The target is a DUF6894 domain-containing protein from the Rhizobium/Agrobacterium group.

Target sequence: MPHYFFHLITADGTERDDEGINFPDLEKAKADAQSSLSEMASDDMAGGRATKYKGVEIADSQGNVVAKVNVNNSVN

Starting nanobody, numbered sequentially along the chain: QVQLVESGGGLVRTGGSLRLSCAASGSTFPILYAKWYRQAPGLQREWIATIYQKFSPRYASSVEGRFTGSRENEETVYLYLNNLEPEDTAVYYCEVRFAASDETYWGQGTQVTVSS

The predicted pose of the binder on its target:
Amino acid sequence: MPHYFFHLITADGTERDDEGINFPDLEKAKADAQSSLSEMASDDMAGGRATKYKGVEIADSQGNVVAKVNVNNSVN
Amino acid sequence: QVQLVESGGGLVRTGGSLRLSCAASGSTFPILYAKWYRQAPGLQREWIATIYQKFSPRYASSVEGRFTGSRENEETVYLYLNNLEPEDTAVYYCEVRFAASDETYWGQGTQVTVSS
Repeated sequence: MPHYFFHLITADGTERDDEGINFPDLEKAKADAQSSLSEMASDDMAGGRATKYKGVEIADSQGNVVAKVNVNNSVN
Repeated sequence: QVQLVESGGGLVRTGGSLRLSCAASGSTFPILYAKWYRQAPGLQREWIATIYQKFSPRYASSVEGRFTGSRENEETVYLYLNNLEPEDTAVYYCEVRFAASDETYWGQGTQVTVSS
């Protein structure tokens, strides 16, 4: 099962995922990243905080960025 | 079959603490996020916290600094309730979404009662 890393891109830099997680495929990983970004935006709004993150970069085990998921972007 | 159980509620005095648990079983994939809500009688359900698998937890302003969420493992999250006040009295629910899934699950809720 492929192993992917989910790096959160913020205005202040990147919050790295040094552990990663196994997913059945990249499309599932993209969908999960999009769902998490949507929930974090909703949570931040409900908490009275400005959204400061731009998206998630999904990397493979070799460190290659294989997808980018933005807050309002369609997933490739 | 997926099962989701909240537990850890109870009766405590003002200033007391509780640990709520949201435990999932029967899923192939880990929890992607767990959202905690509470509902007092006659009020709308209020979001209070979210524990993410890969990202920092989020909290509502009403509980930030008093409540702390953590992920115990792939199937269980905790919500630590500290410095409880009577206004925290409510039924607490968790909503779980699993990785690689379109579905969310809710538990039956666990009652928290804070006495003066």

Every structure and outcome here comes from a computer model's assessment of the interface, not from measurement.

What does Y52R/F55L/Y59F/S101I do to the starting nanobody, our first baseline? In CDR2, Y52 lies against target S36, E39 and M40 and hydrogen-bonds to D43 and the nearby backbone. F55 covers target L8, S36, M40 and V56, and Y59's backbone bonds to target R49. In CDR3, S101 grazes target D32. The mutant comes out far behind in the prediction, with no reliable placement on the target. Removing the rings at 52 and 55 is a plausible cause, though no change is tested alone.

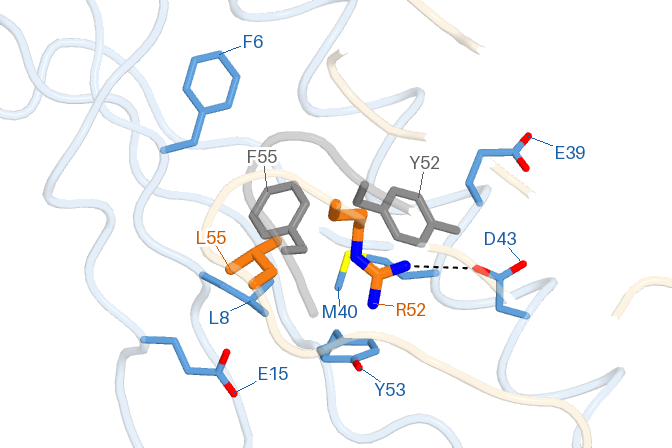
Y52R and F55L near target L8, E39, M40 and D43, with old side chains in gray, new ones in orange and target residues in blue. Each close-up shows one of several predicted models, with close polar atoms joined by dashes; the text follows the consensus of the predictions, so the two can differ.

How does F29M/L32V/Y52L/R58Q fare? In CDR1, F29 rests on target P24 and L32 on target D32. Y52 is replaced again, along with CDR2's R58, which lies against target M40 and D43 and forms a salt bridge with D44. The prediction puts this mutant far behind. Its position on the target is uncertain, so contacts cannot show which change matters.

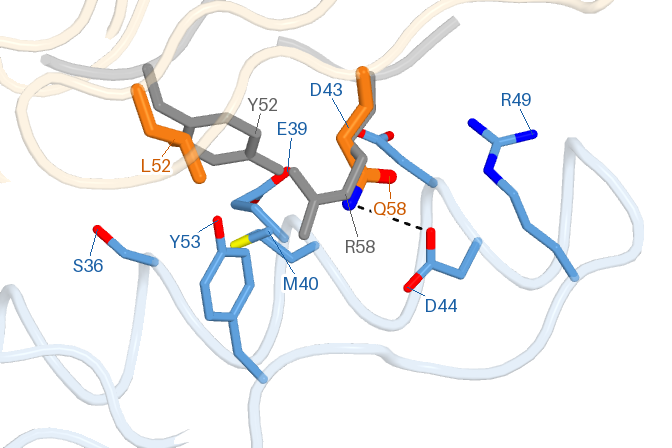
R58Q and Y52L beside target E39, M40, D43 and D44.

What about K35R/R58H? K35, in CDR1, forms salt bridges with target E39 and D43, while R58 pairs with target D44. This mutant also comes out far behind. R35 keeps the bridges, and H58 gains a hydrogen bond to target Y53 but loses the pairing with D44. Less positive charge on this acidic helix may be the cost, or arginine may fit poorly at 35.

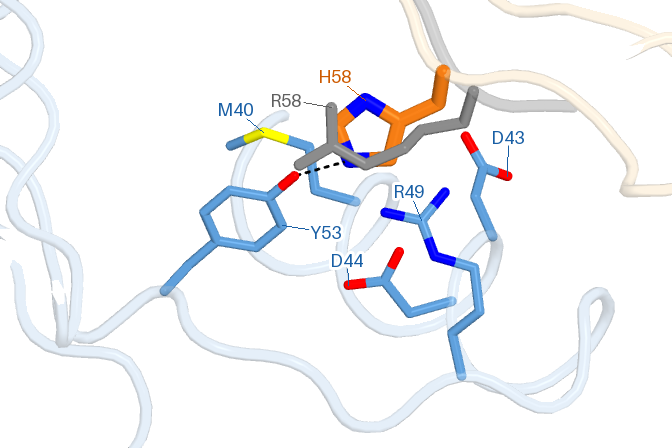
R58H among target M40, D43, D44 and Y53.

What happens with K35L/Y52S/S56G/R58K? K35, Y52 and R58 all engage target D43, whereas S56, in CDR2, only brushes target E15. In the prediction the mutant falls far behind, and the model cannot settle on a binding mode. Losing K35's charge and Y52's ring together could leave the target helix poorly held.

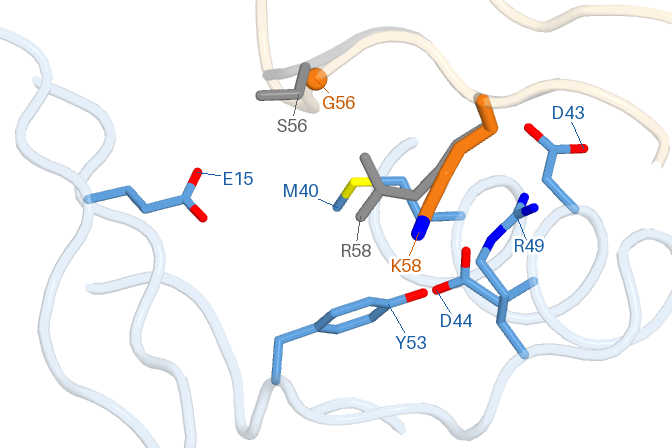
R58K and S56G, overlaid on the baseline's pose, near target E15, M40, D43 and D44.

Does Y59N alone make a difference? Y59 reaches target R49 through a backbone hydrogen bond. The mutant comes out about level with the baseline and is not kept. N59 makes the same bond, although framework E64 loses its salt bridge to target R49. The tyrosine ring appears dispensable here.

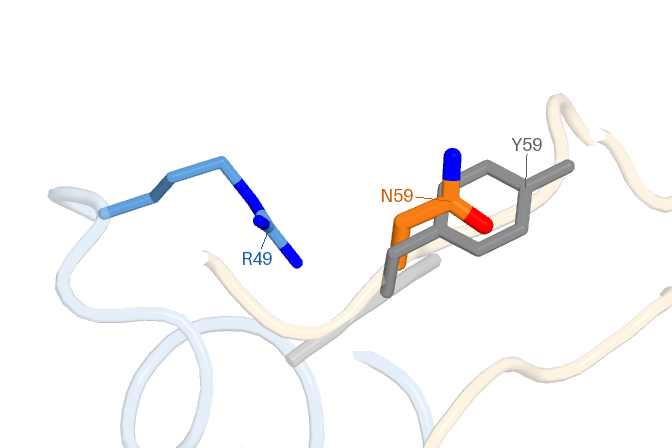
Y59N next to target R49.

And Y52L on its own? Y52 combines packing on target S36, E39 and M40 with hydrogen bonds to that helix. The prediction places the mutant behind. L52 still touches target S36 and M40, but the E39 contact and the hydrogen bonds disappear. Leucine probably covers too little of the helix to stand in for an aromatic ring.

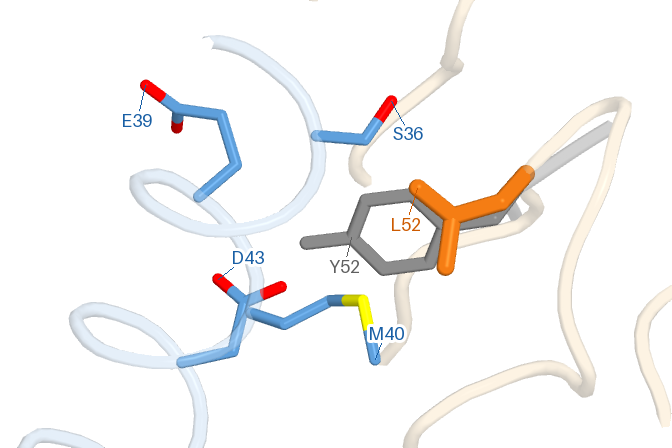
Y52L against target S36, E39, M40 and D43.

What follows from L32R? The binder's L32 sits against the target's acidic D32. This mutant comes out far behind in the prediction. R32 does form a salt bridge with D32 and also reaches target I21, but Y52 loses contact with target S36 and its bond to the E39 backbone, while K54 loses a bridge to target D17. The longer side chain may displace CDR2, costing more than the new charge pair supplies.

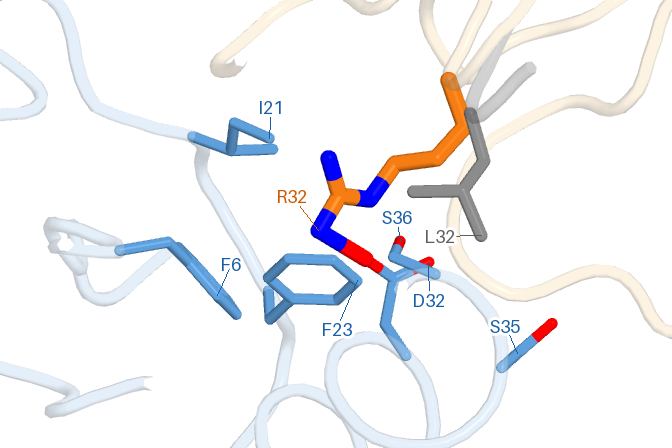
L32R among target I21, F23, D32 and S36.

How does Y33R/K54V/A99I/T104K compare? Y33, in CDR1, leans on target E39. K54, in CDR2, bridges to target D17 and E19 and lies along G20 and I21. In CDR3, A99 touches target F23, and T104 has no lasting contact. The mutant comes out ahead and becomes the baseline, with all four changes carried forward.

R33 now forms a salt bridge with target E39, while K35 loses its own bridge to that residue. V54 gives up lysine's charge pairs and nestles against target F6, D17 and I21. I99 spans target I21 and F23, and K104 only skims E39. Fuller coverage of the hydrophobic patch around I21 is a reasonable explanation, but the credit cannot be divided.

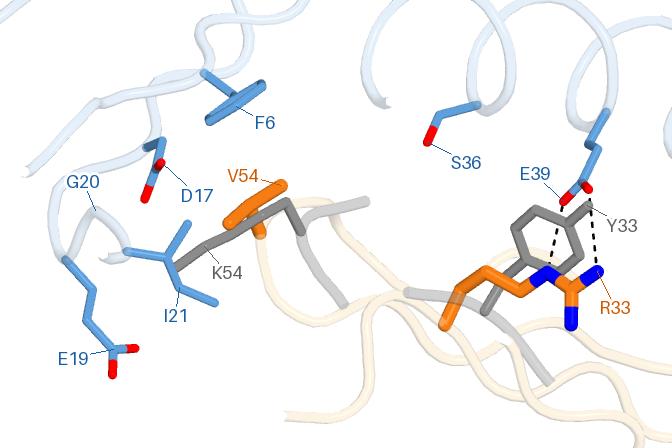
K54V and Y33R with target F6, D17, I21 and E39.

What does L32I/S56A/R58Q/I99A do to this new baseline? L32 still rests on target D32, and I99 on target I21 and F23. S56 now hydrogen-bonds to target E15, while R58 forms a salt bridge with E15 and contacts target Y53. Here the mutant ends up behind in the prediction. I32 and A56 make only glancing contacts, A99 no longer reaches target I21, and Q58 turns to target M40 and D44. The weakened hold on E15 and the thinner packing could both contribute.

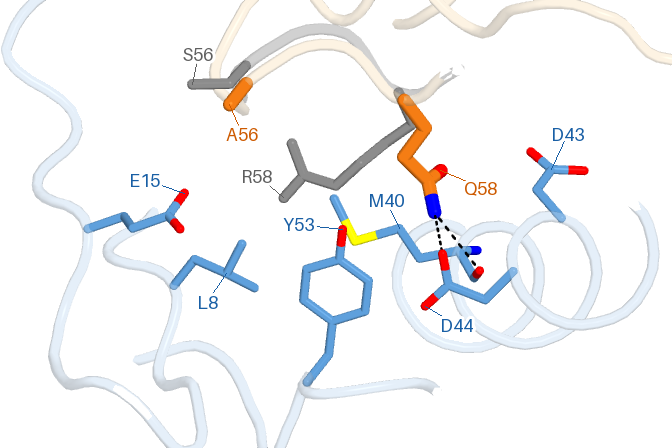
R58Q and S56A near target E15, M40, D44 and Y53.

Where does P30L/F55L/R58G/K104V land? P30, in CDR1, has no persistent contact in this baseline, and K104 skims target E39. F55 sits among target F6, L8, M40 and V56, and R58 holds target E15 and Y53. The mutant lands far behind. L55 shifts to target S36, L37, M40 and Y53, while L30, G58 and V104 make no lasting contact. Vacating the hydrophobic pocket and releasing E15 are the likely costs.

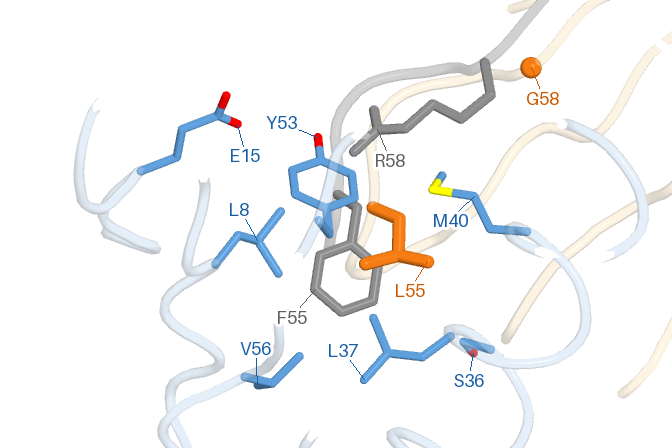
F55L and R58G with target L8, E15, M40, Y53 and V56.

What about S56L/Y59N? S56 bonds to target E15 through both side chain and backbone, and Y59 to target R49 through its backbone. The prediction puts the mutant ahead, and both changes join the baseline. L56 keeps the backbone bond and lays its side chain against E15, while N59 adds a side-chain hydrogen bond to R49. Y59N was neutral earlier, which points toward L56, but it lacked this extra bond then, so either change may help.

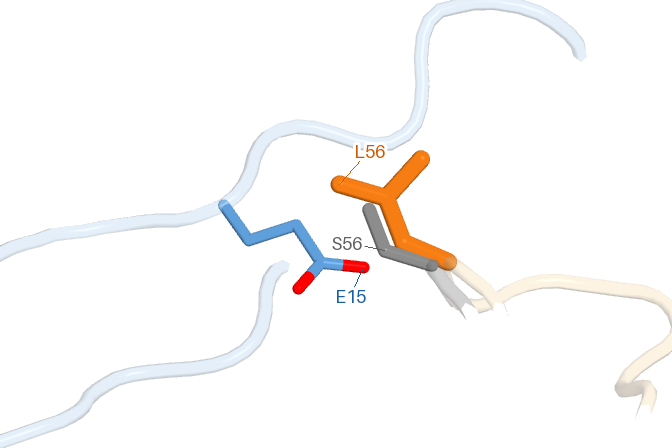
S56L beside target E15.

How does Y52M fare? In the current baseline, Y52's contact is with target M40. The mutant comes out far behind in the prediction. M52 also touches M40, so the contacts do not explain the drop. A flexible chain may support the interface less well than a rigid ring.

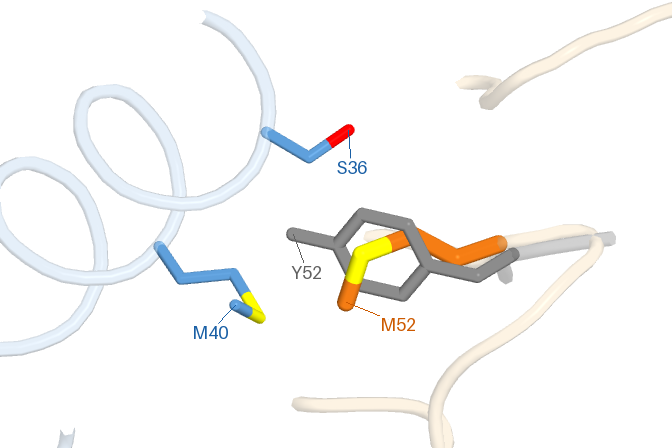
Y52M near target S36 and M40.

What if the change is Y52K? Again it replaces the ring resting on target M40, close to the acidic E39. This mutant, too, falls far behind. K52 touches target M40, hydrogen-bonds to S36 and forms a salt bridge with E39, yet F55 loses target V56 and N59 loses its side-chain bond to target R49. As with L32R, a new charge pair seems not to repay the disturbance around it.

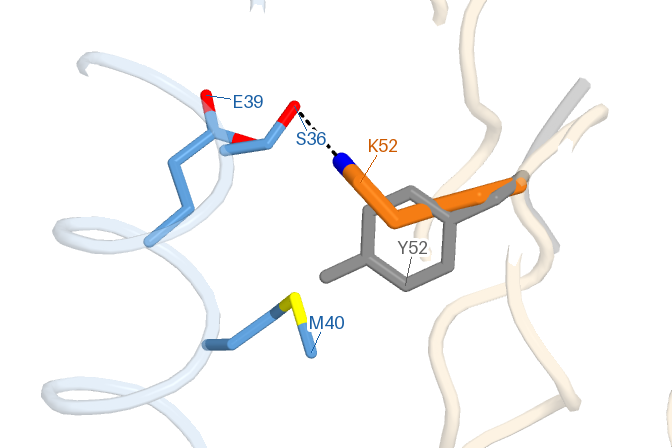
Y52K with target S36, E39 and M40.

And Y52W? The same tyrosine over target M40 gives way to tryptophan. In the prediction this mutant comes out ahead, so W52 is carried forward. It covers target S36 as well as M40, and K35 regains its bridge to target E39 and settles against D43. Set beside leucine, methionine and lysine, this suggests that the site favors a broad, rigid aromatic face.

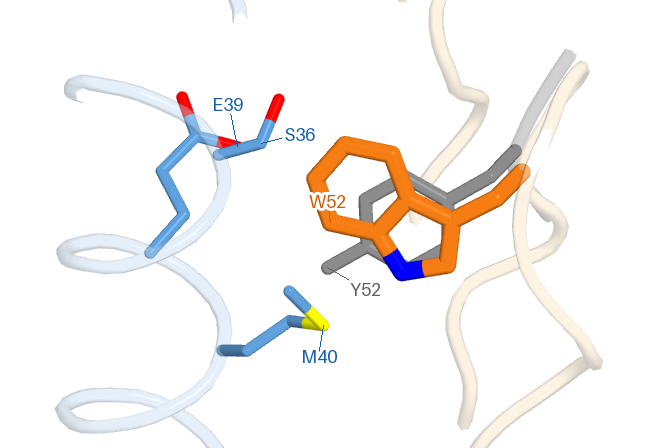
Y52W against target S36, E39 and M40.

What is the effect of F29M/P30Y/N59Q/R97T? F29 lies on target M1 and P24, P30 now touches target I21, and N59 bonds to target R49. R97, in CDR3, bridges to target D32 and E39 and hydrogen-bonds to S35. The mutant comes out behind the baseline. Y30 keeps target I21, but M29 loses target M1, Q59 retains only the backbone bond, and T97 has no stable contact. R33 also loses its bridge to target E39. The loss of charge pairing is a likely contributor, though it is not isolated.

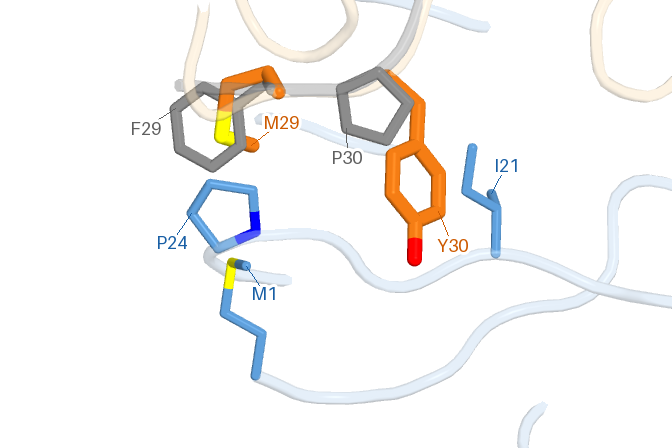
F29M and P30Y beside target M1, I21 and P24.

How does N59T/I99E compare? N59 holds target R49 by side chain and backbone, and I99 covers target I21 and F23. The prediction leaves this mutant behind. T59 keeps just the backbone bond, E99 loses target F23, and F29 and P30 lose their target contacts. A carboxylate probably suits neither the hydrophobic patch nor the acidic surface around it, although the missing bond to R49 may also count.

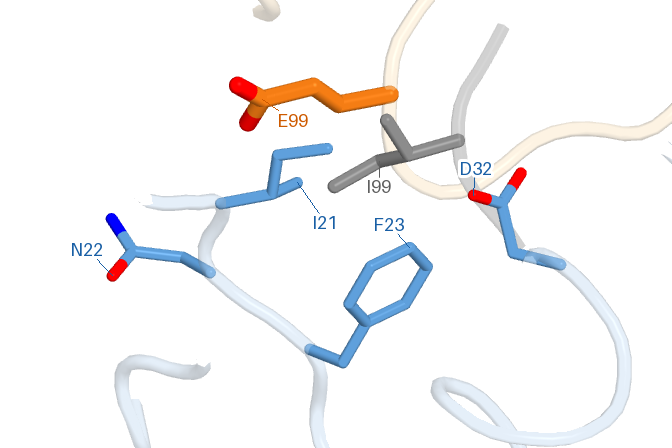
I99E near target I21, N22, F23 and D32.

What comes of F55Y/I99F? F55 occupies the pocket of target F6, L8, S36, M40 and V56, while I99 lies over target I21 and F23. The mutant comes out far behind in the prediction. Y55 has the same neighbors, and F99 adds target N22, but F29, R97 and A100 lose contacts with target P24, S35 and K28, respectively. Burying a hydroxyl at 55 could be costly, or the ring at 99 could push nearby residues aside.

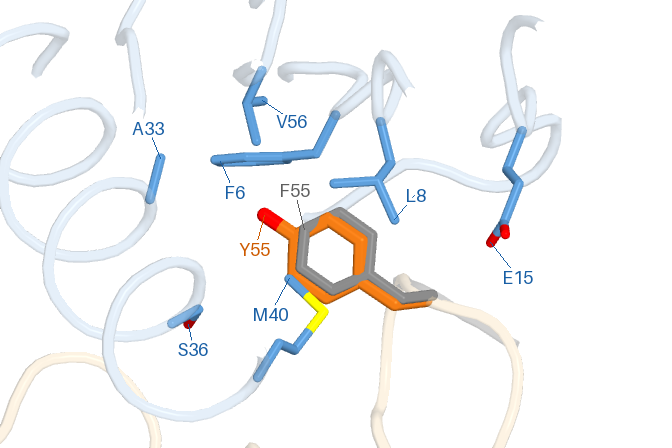
F55Y among target F6, L8, S36, M40 and V56.

What does N59F do? N59 hydrogen-bonds to target R49 through its side chain as well as its backbone. The prediction has this mutant behind. F59 keeps only the backbone bond, and framework S61 loses contact with R49. Asparagine's advantage probably depends on its side-chain bond, which would explain why it merely matched tyrosine when that bond was absent.

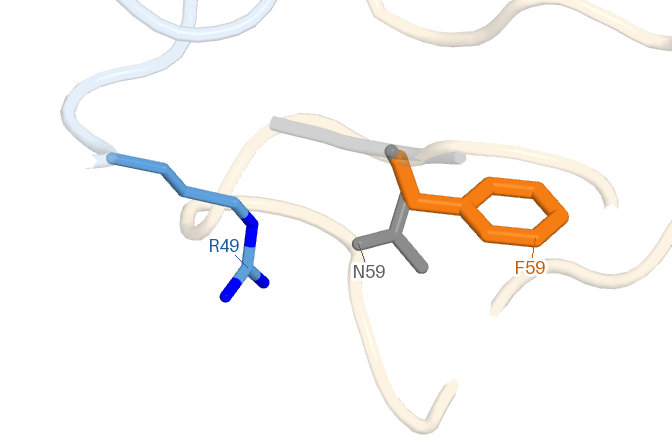
N59F next to target R49.

The best design overall is therefore the baseline carrying Y33R/Y52W/K54V/S56L/Y59N/A99I/T104K. It comes out far ahead of the starting nanobody in the prediction, with a confidently modelled interface.

Its sequence: QVQLVESGGGLVRTGGSLRLSCAASGSTFPILRAKWYRQAPGLQREWIATIWQVFLPRNASSVEGRFTGSRENEETVYLYLNNLEPEDTAVYYCEVRFIASDEKYWGQGTQVTVSS

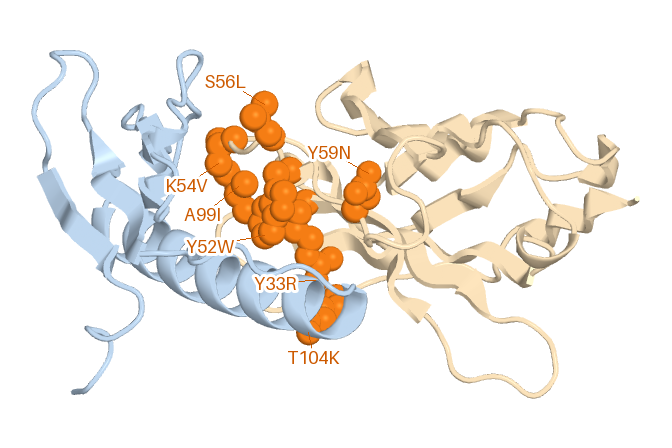
The whole final complex, with the target in pale blue, the binder in pale orange and side chains that differ from the start as orange spheres.

What does this target want from a binder? The predictions favor a hydrophobic core centered on CDR2. Position 52 takes a large aromatic, preferably tryptophan, over target S36 and M40, and 55 suits phenylalanine in the pocket of target F6, L8 and V56. Branched nonpolar residues at 54 and 99 flank target I21, though their support comes from combined changes.

Around that core, the predictions favor positive charge facing the target's acids: R33, K35 and R97 along the helix bearing D32, E39 and D43, and R58 toward E15. Leucine at 56 lies against target E15, and asparagine at 59 can bond to target R49.

The clearest things to avoid are nonaromatic residues at 52 and arginine at 32, even when they create a salt bridge. Mutants that replace F55, R58 or R97, or put glutamate or phenylalanine at 99, also come out behind, always in combination with other changes. In these models, a charge pair seems useful only when the packing around it stays intact.